# A helical minibinder against a Paraburkholderia phasin

The target was a TIGR01841 family phasin from Paraburkholderia. Its binding site was a largely hydrophobic stretch of helices, together with a short connecting loop.

Target sequence: MSNQKFVAAESGSWAVHITTMTGHLFDGLCEVARLNLATCRSIFAGSREHLEGIVSAQTPEQLVRSQVDLLPWVASQAAGYTRAYMEIASDTAAKLR

Starting minibinder, 75 residues: MNKKEKKKKKKKKNTKKLLKRLKKILITSHIIFEISVILSALGGINPLPVIIAGIILIAAIIKVLKKLIKEEEND

This is the structural model for those sequences.
Amino acid sequence: MSNQKFVAAESGSWAVHITTMTGHLFDGLCEVARLNLATCRSIFAGSREHLEGIVSAQTPEQLVRSQVDLLPWVASQAAGYTRAYMEIASDTAAKLR
Amino acid sequence: MNKKEKKKKKKKKNTKKLLKRLKKILITSHIIFEISVILSALGGINPLPVIIAGIILIAAIIKVLKKLIKEEEND
């Protein structure tokens, strides 16, 4: 009687632990999905401003300037995504310890 | 109209043709890049490789633009 209850409680504890670990993985995946959508919104907002700069350029040198200015902005997006992704991964890994 | 004025008008016309061509190429490239990043992110794929490829492409486009502008100046 007590051994069956203890085994059943221990088995339920394992199921709760597995479910909790799976929940942490799912939360991490959800945070990455939110990061991807935020990156899309940022790219879309920046692209409108950049396209206006291309359309308004009156000299080939202004076009070169617009491309030179675009480069650090895109690199900043990549760097920001990398930092946010690594933070999500680190937080998720810490929860799985 | 003397020779100098004809040469100036021809150079200005060629620069306008170059500018129009370059704008078309840049706008098309920018739209393709933007769509690729958005589709990658919405498809659940990490968009970072596409963004890095875009940085490399932008650097290459800057090189080509500078070369084309130099060639137009030398003519």

The binder met the site with two helices. Helix 1 ran from the target's A57–T59 loop and neighbouring P60 toward target N36, and helix 2 returned from target Y81 toward E61. All structures and all gains or losses in binding came from computation, not experiment. Each round made one mutation in the running best and was judged against it.

## Along helix 1

Round 1 tested K23->I. Binder K23 had hydrogen-bonded to the target backbone at V55 and A57 while resting against A57 and L63. The mutation was predicted to destabilize the complex and was dropped. Isoleucine touched target I54 and L63, but its side chain could not donate hydrogen bonds, and the nonpolar contact probably failed to repay their loss.

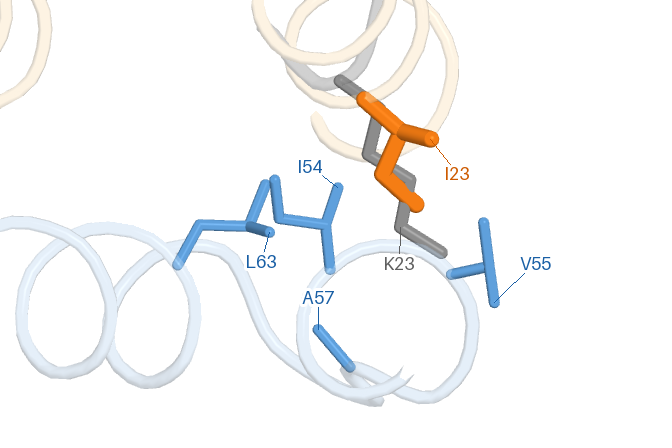
K23->I, with the old side chain in gray, the new one in orange, and target I54, V55, A57 and L63 in blue. Dashes in these pictures mark polar contacts in a single prediction; the text counts only contacts that most of the models share.

In round 2, E34->F replaced a glutamate that lay against target F44 and hydrogen-bonded to S47. Predicted stability was about the same, so the starting design remained the running best. The ring met target I43 and S47, suggesting a roughly even trade of polar for nonpolar contact.

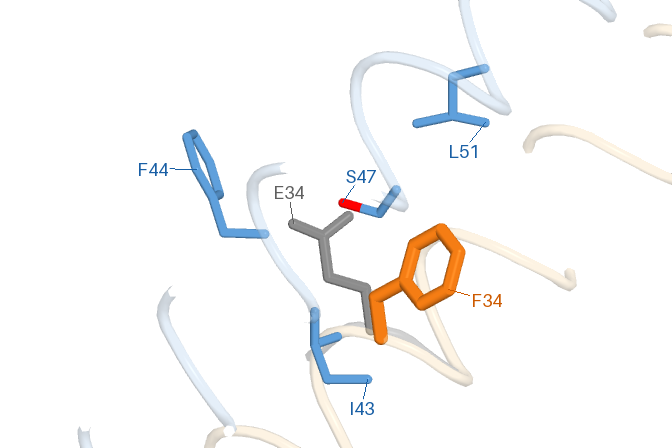
E34->F beside target I43, F44, S47 and L51.

Round 3 made I32->G at a binder position with no steady target contact. This was predicted to stabilize the complex, and the variant became the running best. Glycine made no steady contact either. Elsewhere, binder P47 gained target T39, and target L71 passed from binder I55 to I62. These shifts did not clearly explain the gain, which may have come from a small adjustment of the helices.

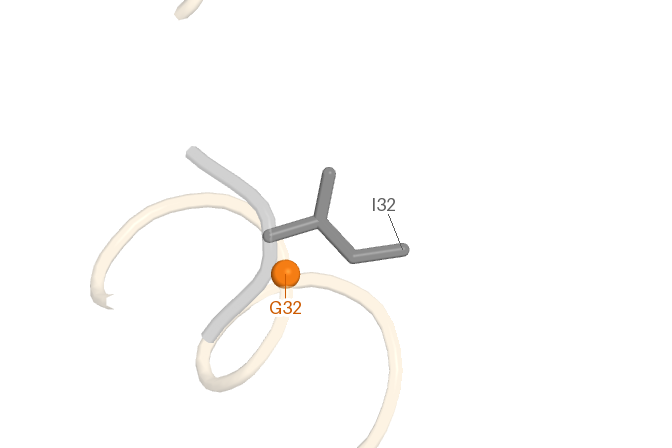
I32->G, with no target residue near enough to be drawn.

## Around the target's loop

Binder L18 only grazed target P60, and round 4 changed it with L18->R. The prediction was a destabilized complex. Arginine found no lasting partner on the target. So little contact was lost that the cause remained unclear, though extra positive charge in a lysine-rich stretch may have been unfavorable.

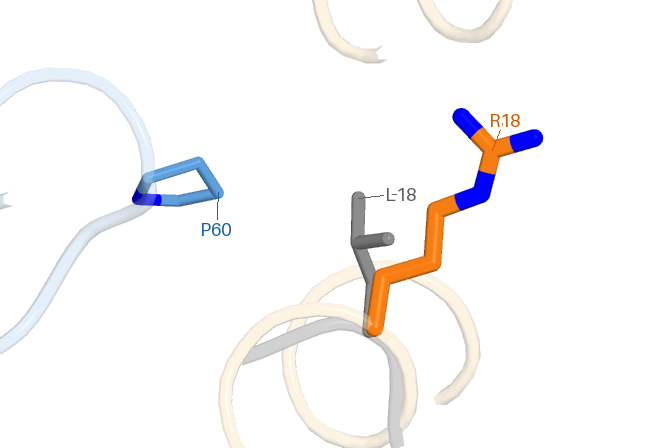
L18->R near target P60.

Round 5 tried K23->S, again replacing the lysine that bonded to the backbone of target V55 and A57. Serine was predicted to destabilize the complex strongly. It merely brushed target I54 and L63. Although polar, it was probably too short to reach the backbone or to supply the packing of lysine's long carbon chain.

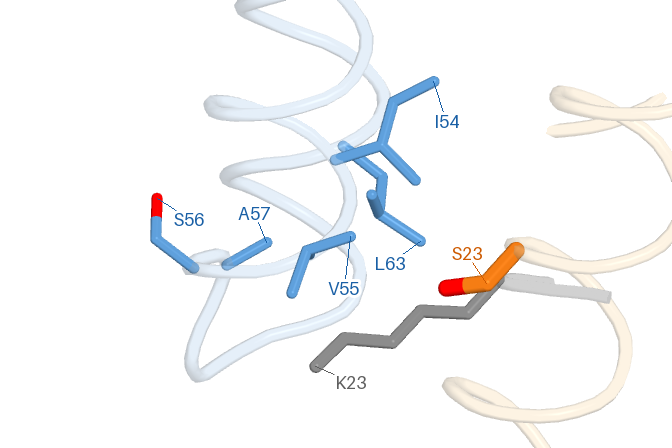
K23->S with target I54, V55, S56, A57 and L63.

L19->R, in round 6, altered a leucine nestled against target Q58, T59, P60 and L63. A large destabilization was predicted. Arginine stayed alongside Q58, T59 and P60 but lost L63, which suggested that a long, charged side chain was a poor substitute at this partly hydrophobic corner.

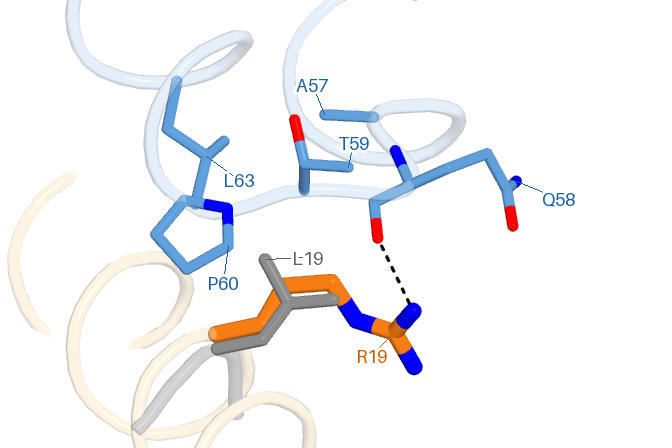
L19->R with target A57, Q58, T59, P60 and L63.

## The two ends of the site

Round 7 introduced P47->V at the start of binder helix 2, where proline touched target N36, T39 and Y81. The complex was predicted to be neither stabilized nor destabilized, and proline was retained. Valine gave up N36 and T39 but stayed against Y81 and hydrogen-bonded to it through the backbone, while binder N46 lost its own bond to Y81. The gains and losses probably cancelled.

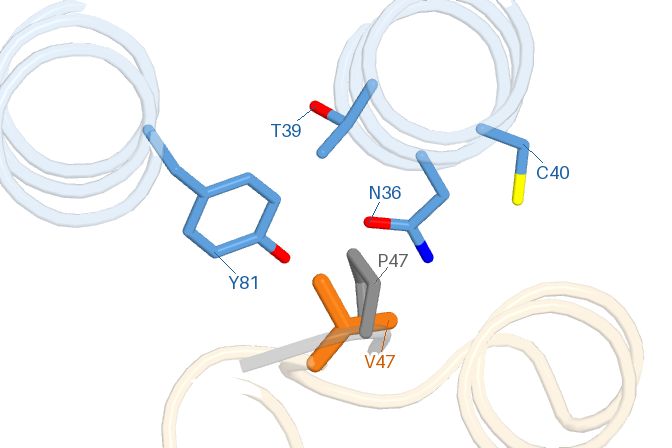
P47->V among target N36, T39, C40 and Y81.

At the opposite end, round 8 applied K23->F to the lysine that linked to the target backbone and leaned on A57 and L63. The mutation was predicted to destabilize the complex severely. Phenylalanine covered target I54, V55, A57 and L63, yet formed no hydrogen bonds. Isoleucine, serine and phenylalanine had all lost the backbone bonds, making those bonds the likeliest reason for lysine's advantage.

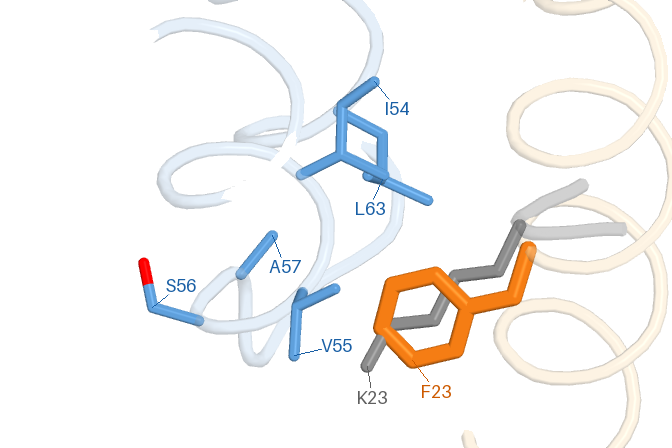
K23->F against target I54, V55, S56, A57 and L63.

## The target's helical faces

In round 9, I38->E replaced a binder isoleucine in contact with target F44. Glutamate was predicted to destabilize the complex. It made only glancing contact with target C40 and F44. Packing was lost, and a carboxylate would probably have paid to shed water beside these nonpolar residues, with no positive partner in return.

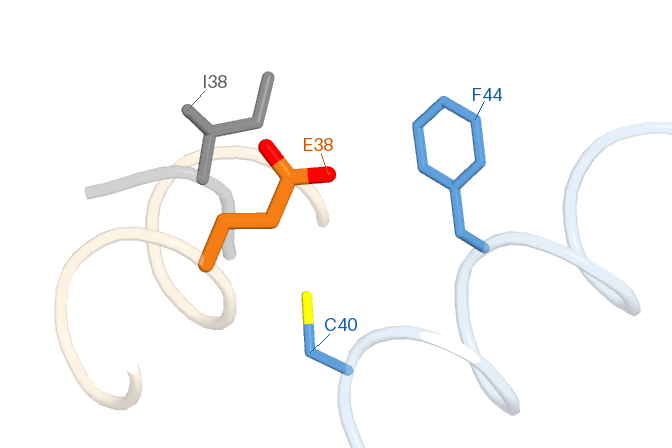
I38->E next to target C40 and F44.

Round 10 tested I62->F on binder helix 2, where isoleucine sat against target Q67, V68 and L71. The modelled complex was strongly destabilized. Of those partners, phenylalanine kept only V68. The rigid ring apparently could not settle where the smaller, branched side chain had fitted, despite being hydrophobic too.

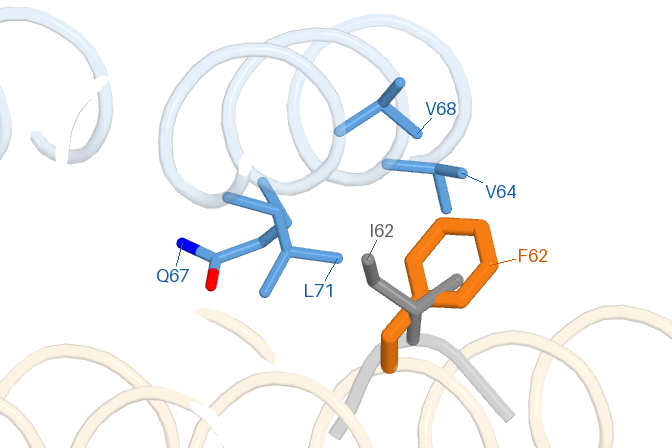
I62->F with target V64, Q67, V68 and L71.

## The target's loop and the helix leading into it

Round 11 made L19->F at the leucine touching target Q58, T59, P60 and L63. This was predicted to destabilize the complex. Phenylalanine retained all of those neighbours, so its own contacts did not explain the result. Binder K23 shifted its packing from target A57 to V55, and binder I62 lost target L71, hinting that the added bulk disturbed the fit.

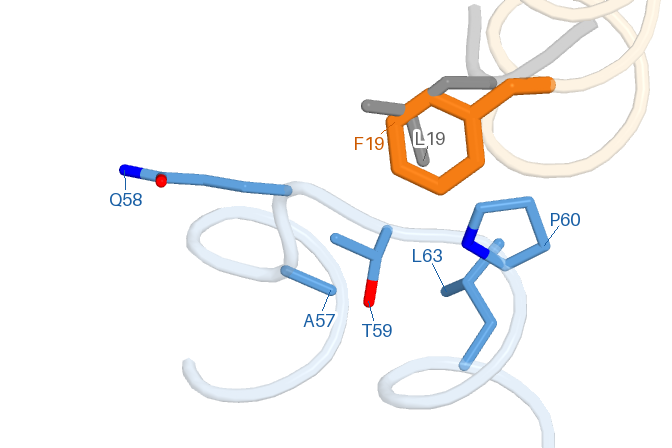
L19->F beside target A57, Q58, T59, P60 and L63.

The same leucine, with the same partners, underwent L19->H in round 12. Destabilization was again predicted. Histidine preserved the contacts and even added a hydrogen bond to the backbone of target A57, though binder K23 no longer rested on A57. Taken with arginine and phenylalanine, this suggested that a compact aliphatic shape mattered more here than an extra polar bond.

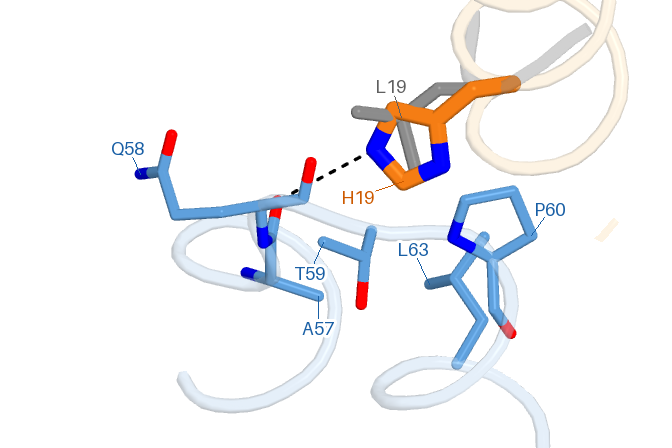
L19->H among target A57, Q58, T59, P60 and L63.

Round 13 used I27->V to shorten a binder side chain that met target L51. Removing this one carbon was predicted to destabilize the complex. Valine still reached L51, and the only contact lost was a distant one between binder P47 and target T39. Looser packing against L51 was a plausible cause, although the contacts did not establish it.

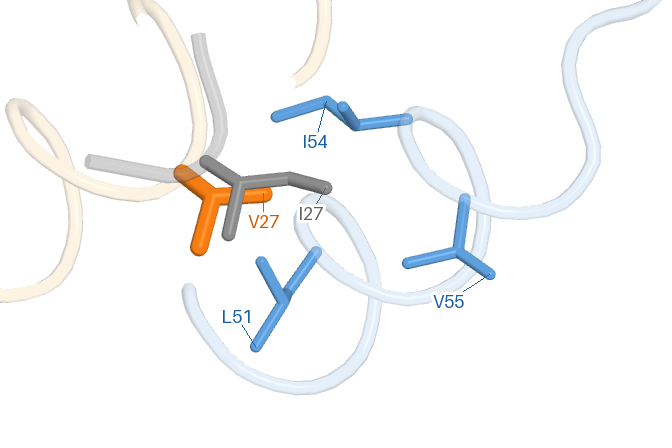
I27->V with target L51, I54 and V55.

## The target surface from N36 to S47

In round 14, P47->R replaced the binder proline lodged against target N36, T39 and Y81. It was predicted to destabilize the complex greatly. The variant could not be placed reliably on the target, so no new contacts could be assigned. Since valine had been tolerated, arginine's length or charge was a likelier cause than the loss of proline itself.

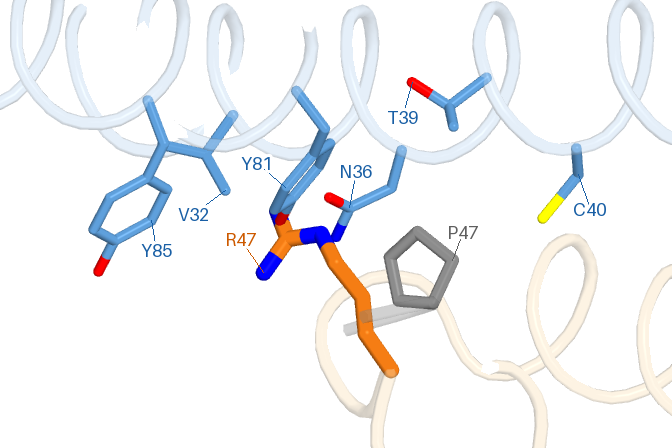
P47->R laid onto the earlier design's pose, with target V32, N36, T39, C40, Y81 and Y85.

Round 15 introduced F33->W, where the binder's phenylalanine lay against target I43. Tryptophan was predicted to stabilize the complex strongly, and it joined G32 in the running best. It kept I43 and also reached target W73 and V74. Nearby, binder H30 gained target L70 and binder V37 gained I43, while binder E34 lost its hydrogen bond to target S47. The broader ring probably helped by bridging hydrophobic surfaces on both target helices.

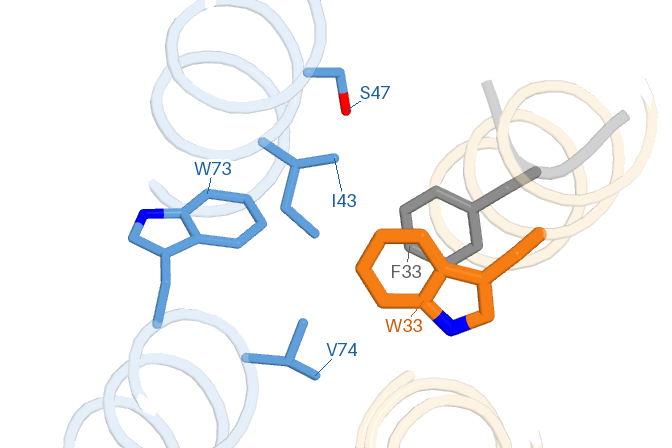
F33->W with target I43, S47, W73 and V74.

V37->A followed in round 16, trimming a binder valine that touched target I43. A sharp destabilization of the complex was predicted. Alanine still contacted I43, but binder W33 lost target W73 and met S47, whose hydrogen bond passed from binder H30 to E34. Valine's bulk may have supported the arrangement that let tryptophan reach W73.

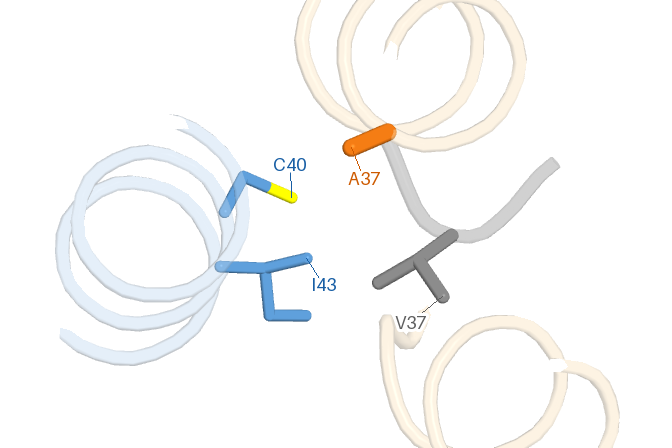
V37->A near target C40 and I43.

Round 17 tried I38->L, with the binder isoleucine by then touching target C40 and F44. Predicted stability was essentially unchanged, and the mutation was not kept. Leucine held F44 but not C40. Binder E34 and N46 gained hydrogen bonds to target S47 and Y81, respectively, while binder A41 lost its backbone bond to target N36. Set beside the glutamate result, this suggested that hydrophobicity mattered more here than exact branching.

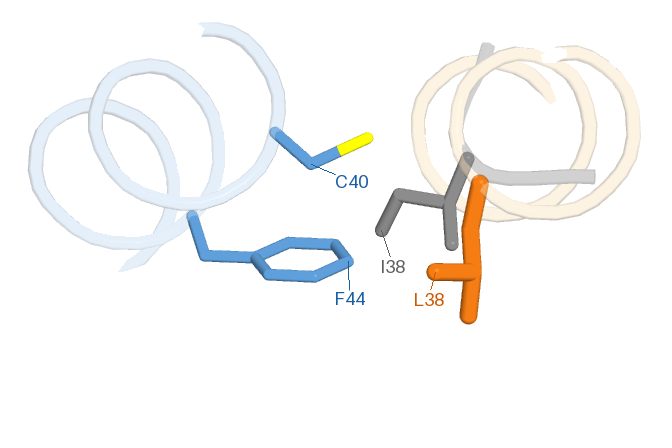
I38->L beside target C40 and F44.

## The whole interface

The best design overall carried I32->G/F33->W and was predicted to form a far more stable complex than the starting design.

Final sequence: MNKKEKKKKKKKKNTKKLLKRLKKILITSHIGWEISVILSALGGINPLPVIIAGIILIAAIIKVLKKLIKEEEND

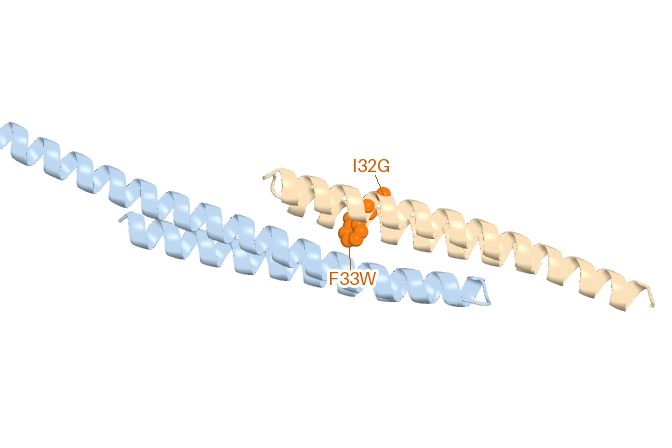
The final complex, with the target in pale blue, the binder in pale orange and the side chains that differ from the start as orange spheres.

At the centre of the site, the predictions favored a broad aromatic side chain, binder W33, spanning target I43, W73 and V74, with valine rather than alanine beside it at position 37. At the target's loop, they favored binder K23 for its reach to the backbone of V55 and A57, and binder L19 for its fit against P60 and L63. Glycine at binder position 32 and leucine at 18 were also preferred, for reasons the contacts left open.

Elsewhere the predictions favored close-fitting aliphatic residues on the binder: I27 against target L51, I62 against target Q67 and V68, and isoleucine or leucine at 38 against target F44. Either proline or valine suited binder position 47, beside target Y81. They argued against arginine at binder positions 18, 19 and 47, glutamate at 38, rings at 19, 23 and 62, smaller side chains at 27 and 37, and giving up the lysine's hydrogen bonds at 23.